Changing an antibody against a Brevibacillus nucleotidyltransferase domain-containing protein

The target is a nucleotidyltransferase domain-containing protein from Brevibacillus: MHRQSIMNRIEQDLLKDSNILSVFYGGSIGNQNTDLHSDIDLRIVVKDEFYEEYLALKKQRAKNWGNVLFYEDDPLANYSVAHFSSFIKVDSFYYRAEDMQPSMVTS

The starting antibody Fv has heavy (HC) and light (LC) chains, each numbered sequentially: VH: EVKLEESGGGLVQPGGSMKLSCVASGFTFKDYVMNWVRQSPEKGLEWVAEIYNPRSKIGTHYAESVKGRFTISRDDSKSSVYLQMNNLRPEDTGIYYCTREEGLLLDYWGQGTLVTVSA VL: DIVLTQSPASLAVSLGQRATISCRASESDEDEEPPPVNWFQQKPGQPPKLLIYSTSVLKSGVPARFSGSGSGTDFSLNIHPMEEDDIAMYFCQQSDLNSYTFGGGTKLEIK

A model of the two together, with the target as the first chain:
């Protein structure tokens, strides 16, 4: 299954990243801008000192997970939307640790 | 500067045991997934084992060819990763590299330590 | 399991010309999304060094004369212009669930 293979690759990639504090999936109605046809809604909490670097490379990161056909995103936004050759759509949101409640940060 | 230094290789008889060590510096060792990869003329580059950072609570994984014989471990207070190799076979001969992993990328490698399994 | 087949096994290229190395991935019954490919360089007496990740992204500090491309099961590494410093073995690599697969390698020499 394409969706599951992408999710597996996302998890392997992000769980092996030393600067990522927490990863979780969104499913809330709060993701209304990209949510209606999103197959995967991904939330990534990054160490504060690396946040800007990760945000600058947000599109590049999605290439670790599969063959990306195109992106739809605002360069200034804290998210990226990647469309894979399998027609799976992944929304990736990036947060600083300081932007989150303590209970959402894994240690 | 990221630096990885392997040690502990040498000559060993089939069925014997050997423990490899790798000392790391230049990064926060406890946050990284670490791997062993070996290289031989016959099989080229071959992944051997990985050990996740402790915070992930995932643990270890092994190549099928070494499962049950090899054990990867780490000591974060010494910034070190180890490979205990038991019941060694001639096909385990090769240069053993310690590698750091960032995401799915084996981004830094040590110089390697030679293991020769021969009668 | 993934099998990576590199070709050619050995390649000689004149200084300043283009070197092209191919990597073909086998298809997996479980993997419908094609994984990307990484490329490593190994100079004599040295460990492998990561050059390219995610098929086409150059690692920091890698010269722009290196490039990667491909999709699906067919990938390539290009070096143009070929320089003496590029004499090495080159390996493609793919990751699968909790494992890593390397190609057999391509030896690149000056013609």
């Amino acid at each position: 299954m394409h969706r599951q293979s992408i999710m597996n690759r996302i998890e392997q990639d992000l769980l092996k990243d030393s600067n990522i504090l927490s990863v979780f999936y969104g499913g809330s109605i709060g993701n209304q801008n990209t949510d209606l046809h999103s197959d995967i809604d991904l939330r990534i909490v990054v160490k504060d000192e690396f946040y800007e670097e990760y945000l600058a490379l947000k599109k590049q990161r999605a290439k670790n997970w599969g063959n990306v056909l195109f992106y739809e995103d605002d360069p200034l936004a804290n998210y990226s939307v990647a469309h894979f050759s399998s027609f799976i759509k992944v929304d990736s949101f990036y947060y600083r640790a300081e932007d989150m409640q303590p209970s959402m940060v894994t240690s | 500067e990221v630096k990885l230094e392997e040690s502990g290789g040498g000559l060993v008889q089939p069925g014997g045991s050997m423990k490899l060590s790798c000392v790391a510096s230049g990064f926060t060792f406890k946050d990284y997934v670490m791997n062993w990869v070996r290289q031989s003329p016959e099989k080229g580059l071959e992944w051997v084992a990985e050990i996740y950072n402790p915070r992930s609570k995932i643990g270890t994984h092994y190549a099928e060819s070494v499962k049950g014989r090899f054990t990867i471990s780490r000591d974060d207070s010494k910034s070190s990763v180890y490979l205990q190799m038991n019941n060694l076979r001639p096909e385990d001969t090769g240069i053993y590299y310690c590698t750091r992993e960032e995401g799915l990328l084996l981004d830094y490698w040590g110089q390697g330590t030679l293991v020769t399994v021969s009668a | 399991d993934i099998v990576l087949t590199q070709s050619p096994a050995s390649l000689a290229v004149s200084l300043g010309q283009r070197a092209t190395i191919s990597c073909r991935a086998s298809e997996s019954d479980e993997d419908e999304e094609p994984p990307p490919v990484n490329w490593f360089q190994q100079k004599p007496g040295q460990p492998p060094k990561l050059l390219i990740y995610s098929t086409s992204v150059l690692k920091s500090g890698v010269p722009a004369r290196f490039s990667g491309s491909g999709s699906g099961t067919d990938f390539s590494l290009n070096i143009h212009p070929m320089e003496e410093d590029d004499i090495a073995m080159y390996f493609c690599q793919q990751s699968d669930l909790n494992s890593y697969t390397f190609g057999g390698g391509t030896k690149l020499e000056i013609k």

Every structure and outcome here is a computed prediction, and none is measured.

Q: Is the HC Glu101Phe mutant predicted to strengthen or weaken binding?

A: It is predicted to weaken it greatly. HC Glu101, in CDR-H3, lies against target Lys16 and forms a salt bridge with it. The mutant cannot be placed reliably, so either lost charge or added bulk could be responsible. The starting design remains the parent sequence.

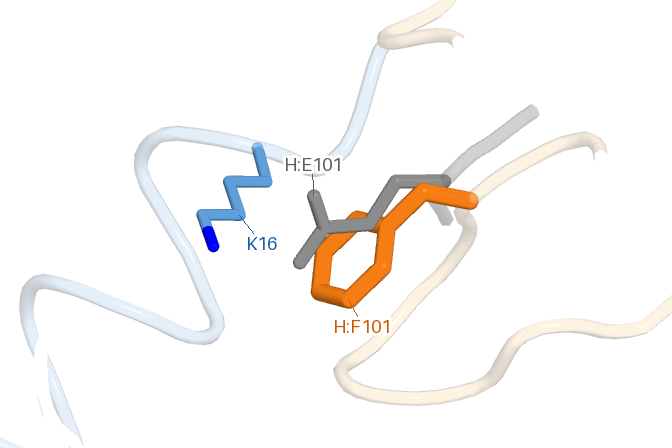
HC Glu101Phe beside target Lys16, with the old side chain gray, the new one orange and the target blue. Only one of the repeated predictions is pictured each time, with dashes for its possible hydrogen bonds; only those that persist from model to model count as bonds in the text.

Q: Suppose I introduce HC Val33Phe/Glu101Ser. What happens to binding?

A: Predicted binding stays about level, and the parent sequence is kept. HC Ser101 touches target Lys16 without a salt bridge, while HC Phe33 in CDR-H1 reaches target Leu15 as well as Lys16. The bridge may be dispensable, or the new packing may offset its loss.

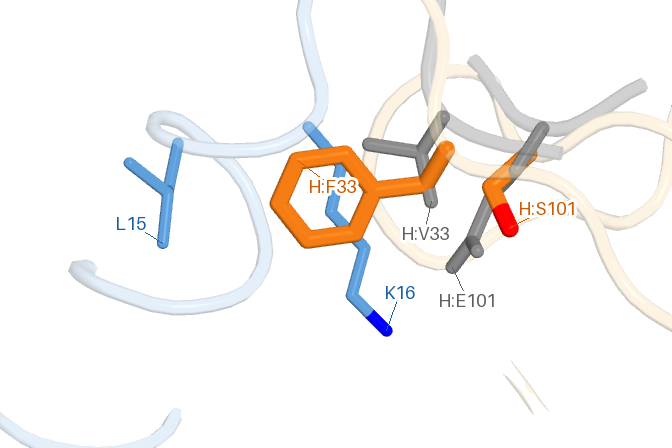
HC Val33Phe/Glu101Ser with target Leu15 and Lys16.

Q: Consider HC Leu104Asn with LC Tyr100Leu. Does this raise, lower or preserve binding?

A: It lowers predicted binding, and the pair is dropped. In the parent sequence, HC Leu104 rests on target Gln12 and Asp13, and LC Tyr100 in CDR-L3 hydrogen-bonds to target Lys16. The mutant has no dependable model to show which change matters.

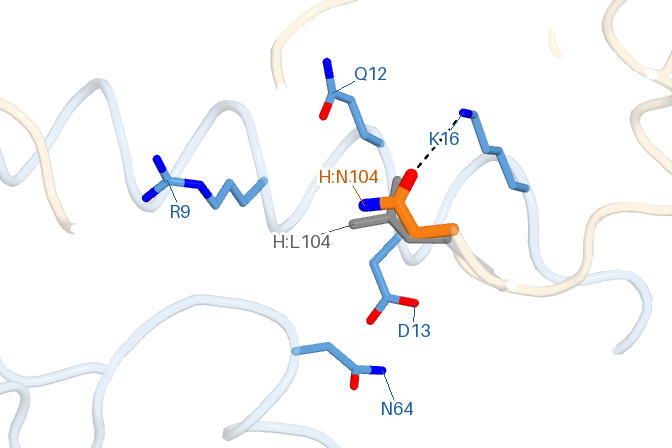
HC Leu104Asn with target Gln12, Asp13 and Lys16.

Q: Does HC Asp31Tyr/Tyr52Phe/Glu101Tyr alter how well the binder holds onto the target?

A: Yes, the predicted hold is greatly reduced, and none is kept. The changes remove the charges that pair HC Asp31 with target Lys47 and HC Glu101 with target Lys16, plus the HC Tyr52 hydroxyl that bonds to target Gln12. The new arrangement is uncertain, but an aromatic ring at HC 101 again accompanies a large loss.

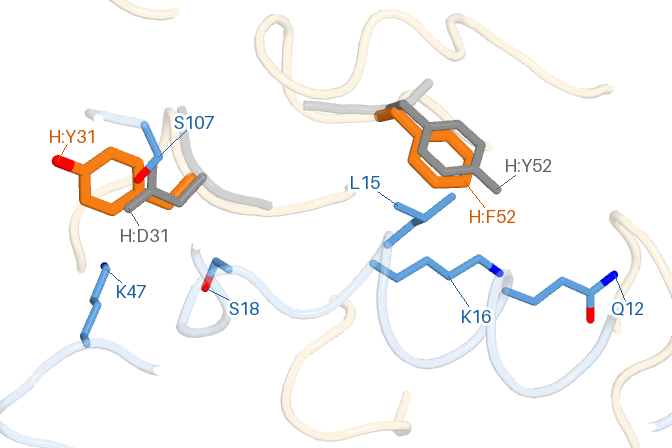
HC Asp31Tyr/Tyr52Phe with target Gln12, Lys16 and Lys47.

Q: Is HC Tyr32Leu/Gly103Glu predicted to strengthen or weaken binding?

A: It is predicted to weaken it sharply, so the parent sequence stands. HC Tyr32 touches and hydrogen-bonds to target Ser18, and the HC Gly103 backbone bonds to that of target Lys16. Leucine lacks the hydroxyl, and glutamate may crowd the loop, though no trustworthy pose confirms either explanation.

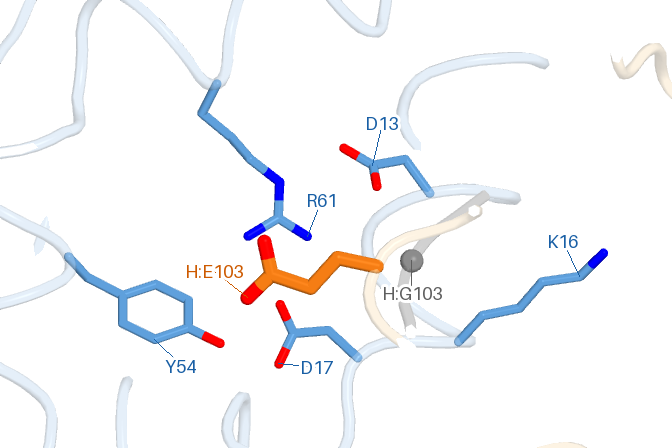
HC Gly103Glu laid onto the parent's pose, with target Asp13, Lys16 and Asp17.

Q: Suppose I introduce HC Glu102Gln with LC Ser56Asp. What happens to binding?

A: Predicted binding increases, and this mutant becomes the parent sequence. HC Glu102 puts a negative charge near target Asp17, whereas neutral glutamine hydrogen-bonds to Asp17 and keeps the bonds to target Ser18. In CDR-L2, LC Ser56 only grazes target Lys63, while aspartate forms a salt bridge. Either better charge match could explain the gain.

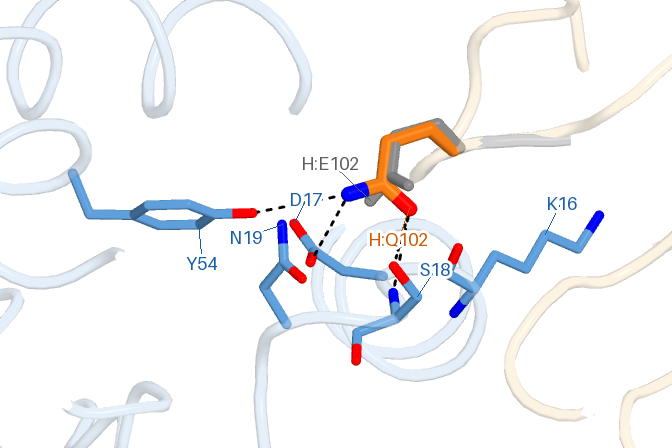
HC Glu102Gln with target Asp17 and Ser18.

Q: Consider LC Val57Thr/Lys59Glu/Leu97Asn. Does it raise, lower or preserve binding?

A: It raises predicted binding, and all three changes are carried forward. Packing loosens between LC 57 and target Gln60 and between LC 97 and target Gln12, and LC 59 has no lasting contact in either form. The LC Asn98 backbone gains a hydrogen bond to target Gln12, but HC Tyr52 loses one. These contacts do not explain the improvement.

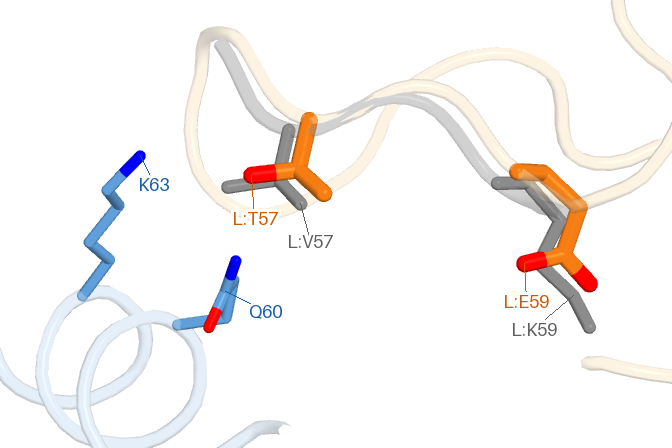
LC Val57Thr/Lys59Glu with target Gln60 and Lys63.

Q: Does HC Tyr52Asp/Leu104Asn alter the hold on the target?

A: Yes, the modelled hold is much weaker, and both are discarded. HC Tyr52 in CDR-H2 lies against target Lys16, and HC Leu104 against target Arg9, Gln12 and Asp13. Their polar replacements hardly reach the target, suggesting that lost packing is the cost.

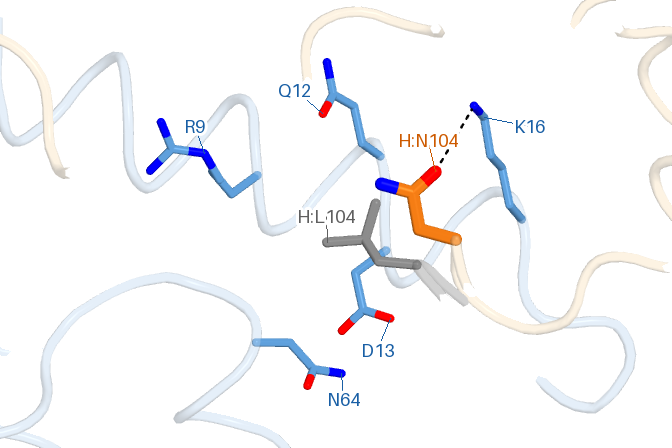
HC Leu104Asn with target Arg9, Gln12 and Asp13.

Q: Is HC Glu101Gln with LC Asp96Glu predicted to strengthen or weaken binding?

A: It is predicted to strengthen it, giving a new parent sequence. HC Gln101 still rests on target Lys16, so the salt bridge there appears unnecessary. LC 96 goes from brushing target Arg9 and Gln12 to no consistent contact. The gain may be indirect: HC Leu104 now reaches target Asn64, and LC Asp31 makes a backbone hydrogen bond with target Met1.

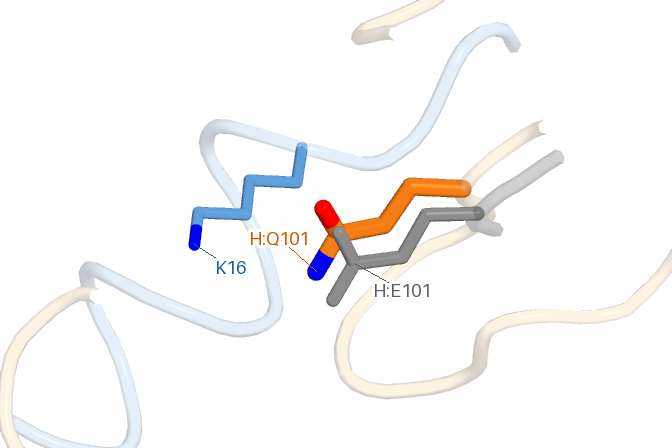
HC Glu101Gln with target Lys16.

Q: Suppose I introduce HC Gly103Met with LC Tyr100Leu. What happens to binding?

A: Predicted binding falls steeply, and neither is kept. HC Met103 meets target Tyr54, Leu57 and Arg61 but gives up glycine's backbone bond to Lys16, and HC Tyr32 leaves target Ser18. LC 100 also loses its light touch on target Lys16. The added side chain may push the heavy-chain loops out of place.

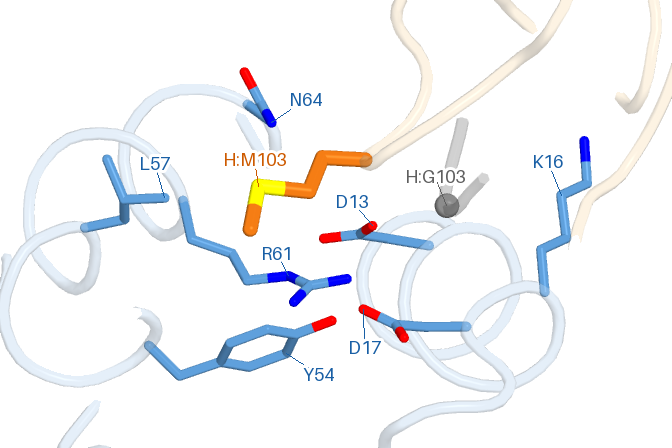
HC Gly103Met with target Lys16, Tyr54, Leu57 and Arg61.

Q: Consider LC Ser54Gly. Does it raise, lower or preserve binding?

A: It raises predicted binding and joins the parent sequence. Glycine gives up serine's packing against target Lys63 and its hydrogen bond to target Asn64, but LC Asp56 now lies against Lys63 as well as pairing with its charge. Removing the side chain may let that pair settle closer.

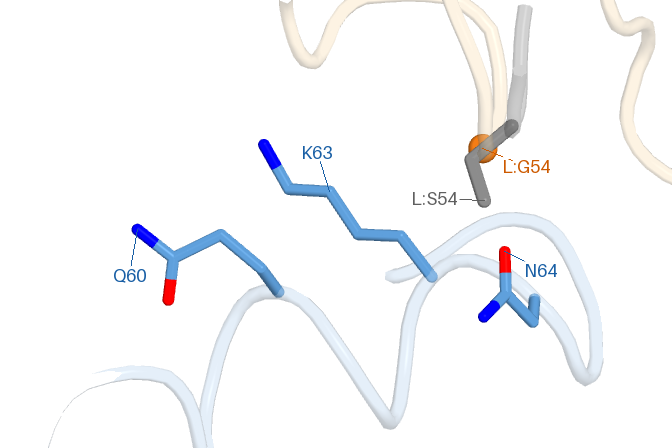
LC Ser54Gly with target Lys63 and Asn64.

Q: Does HC Gly103Leu alter how well the binder holds on?

A: Yes, the predicted hold is far weaker, so glycine stays. Leucine finds target Leu57, Gln60 and Arg61, but the backbone bond to Lys16 disappears. HC Asp31 loses its bridge to target Lys47, and HC Tyr32 parts from target Ser18. This single change suggests that new packing here cannot repay the displaced contacts.

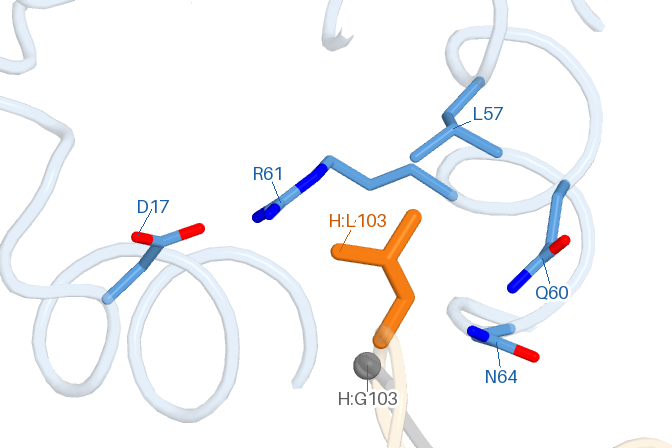
HC Gly103Leu with target Leu57, Gln60 and Arg61, the parent laid onto the mutant's pose.

Q: Is HC Asp31Tyr with LC Pro35Val predicted to strengthen or weaken binding?

A: It is predicted to weaken it greatly, and the pair is dropped. HC 31 trades its salt bridge with target Lys47 for packing against target Asn19 and Phe50. LC 35 only skims target Arg9 either way. The lost bridge is a plausible cause, though replacing proline could also reshape CDR-L1.

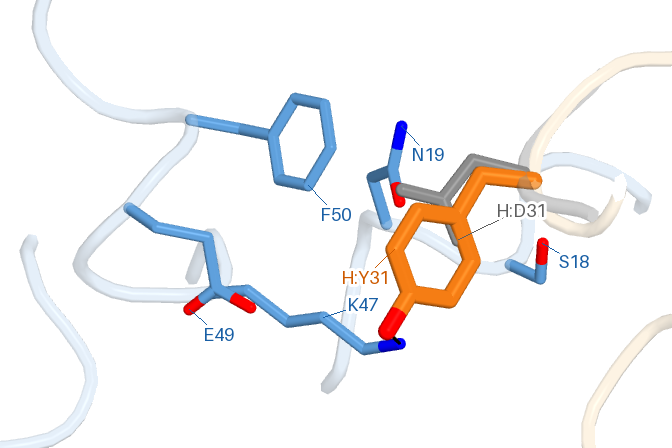
HC Asp31Tyr with target Asn19, Lys47 and Phe50, the parent laid onto the mutant's pose.

Q: Suppose I introduce HC Glu50Ala with LC Asp56Glu. What happens to binding?

A: Computed binding decreases, and the parent sequence stands. Alanine removes the salt bridge from HC Glu50 to target Lys16, while LC Glu56 keeps both the bridge and the packing with target Lys63. That makes the heavy-chain change the likelier cause.

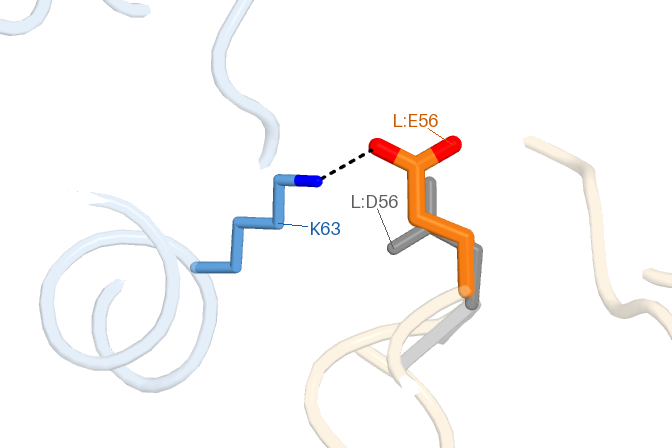
LC Asp56Glu with target Lys63.

Q: Consider HC Asp31Leu with LC Glu33Asp/Glu96Leu. Does this raise, lower or preserve binding?

A: It lowers predicted binding greatly, and none is kept. The leucines remove two salt bridges, from HC Asp31 to target Lys47 and the one LC Glu96 now makes to target Arg9. LC Glu33 nestles against target Ile6, Gly66 and Phe84 and hydrogen-bonds to Asn67, Ser85 and Ser86. The shorter aspartate gains a bridge to target Arg9 but loses much of that network. Any of the three could contribute.

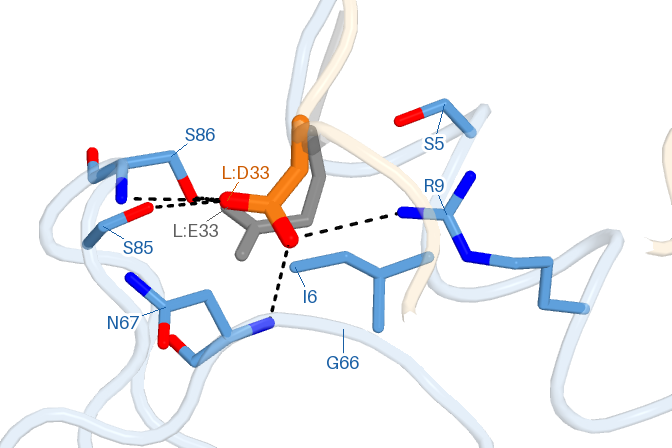
LC Glu33Asp with target Ile6, Arg9, Asn67, Ser85 and Ser86.

Q: Does LC Thr57Gly/Glu96Ala/Tyr100Trp alter the hold on the target?

A: Yes, the predicted hold is reduced, and the mutant is set aside. Each change removes a contact: packing from LC Thr57 to target Gln60, the salt bridge from LC Glu96 to target Arg9, and the hydrogen bond from LC Tyr100 to target Lys16. Their shares cannot be separated.

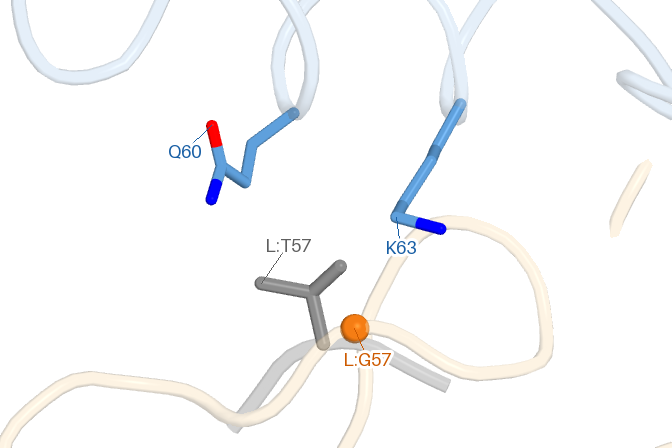
LC Thr57Gly with target Gln60 and Lys63.

Q: Is HC Gly103Arg/Leu104Tyr/Leu105Asn predicted to strengthen or weaken binding?

A: It is predicted to weaken it, and the parent sequence is retained. HC Arg103 keeps the backbone bond to target Lys16 and pairs with Asp13, but sits near the positive Arg61. HC Tyr104 packs less widely than leucine, and HC 105 loses its faint contact with target Asn64. The binder shifts, and repulsion or lost packing may outweigh the new bridge.

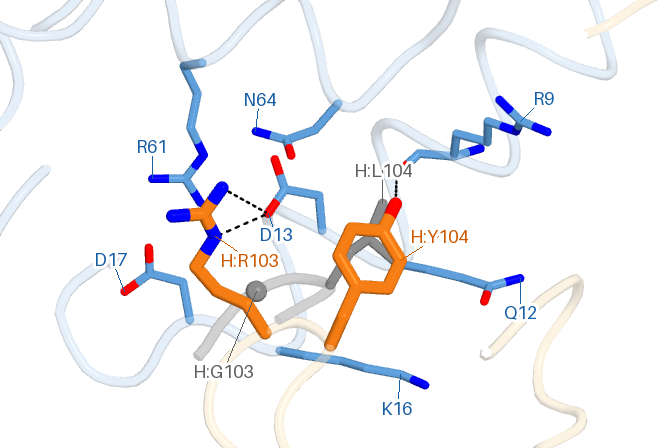
HC Gly103Arg/Leu104Tyr with target Arg9, Asp13, Lys16 and Arg61.

The best design carries HC Glu101Gln/Glu102Gln and LC Ser54Gly/Ser56Asp/Val57Thr/Lys59Glu/Asp96Glu/Leu97Asn. Its interface is confidently modelled, and it is predicted to bind far better than the start: VH: EVKLEESGGGLVQPGGSMKLSCVASGFTFKDYVMNWVRQSPEKGLEWVAEIYNPRSKIGTHYAESVKGRFTISRDDSKSSVYLQMNNLRPEDTGIYYCTRQQGLLLDYWGQGTLVTVSA VL: DIVLTQSPASLAVSLGQRATISCRASESDEDEEPPPVNWFQQKPGQPPKLLIYGTDTLESGVPARFSGSGSGTDFSLNIHPMEEDDIAMYFCQQSENNSYTFGGGTKLEIK

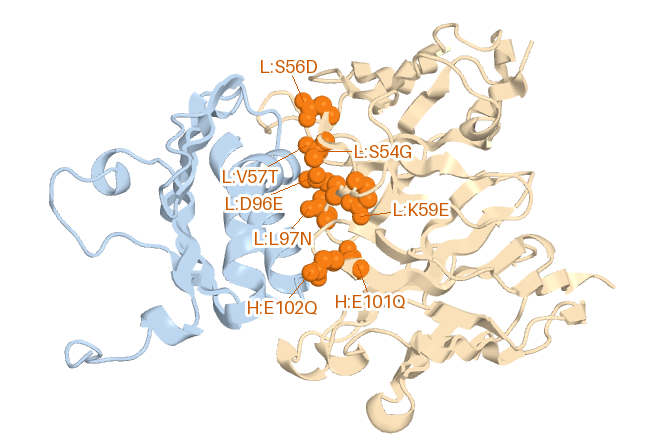
The final complex, with the target pale blue, the binder pale orange and the changed side chains as orange spheres.

The predictions favor a binder that surrounds target Lys16, with an acid at HC 50, a tyrosine hydroxyl at LC 100, the backbone of HC Gly103, and packing from HC Val33, Tyr52 and Gln101. They favor acids at HC 31, LC 56 and LC 96, facing target Lys47, Lys63 and Arg9, but neutral glutamine at HC 102 beside target Asp17. HC Tyr32 covers target Ser18, HC Leu104 packs along the helix bearing target Gln12, and LC 33 appears to need glutamate's reach. Glycine does better than serine at LC 54.

The clearest things to avoid are an aromatic ring at HC 101 and a large side chain at HC 103. Mutants with several changes also argue against asparagine at HC 104 and against removing the acids at HC 31, HC 50 and LC 96. In these models, new hydrophobic contacts do not make up for losing the bonds to target Lys16, Ser18 and Lys47.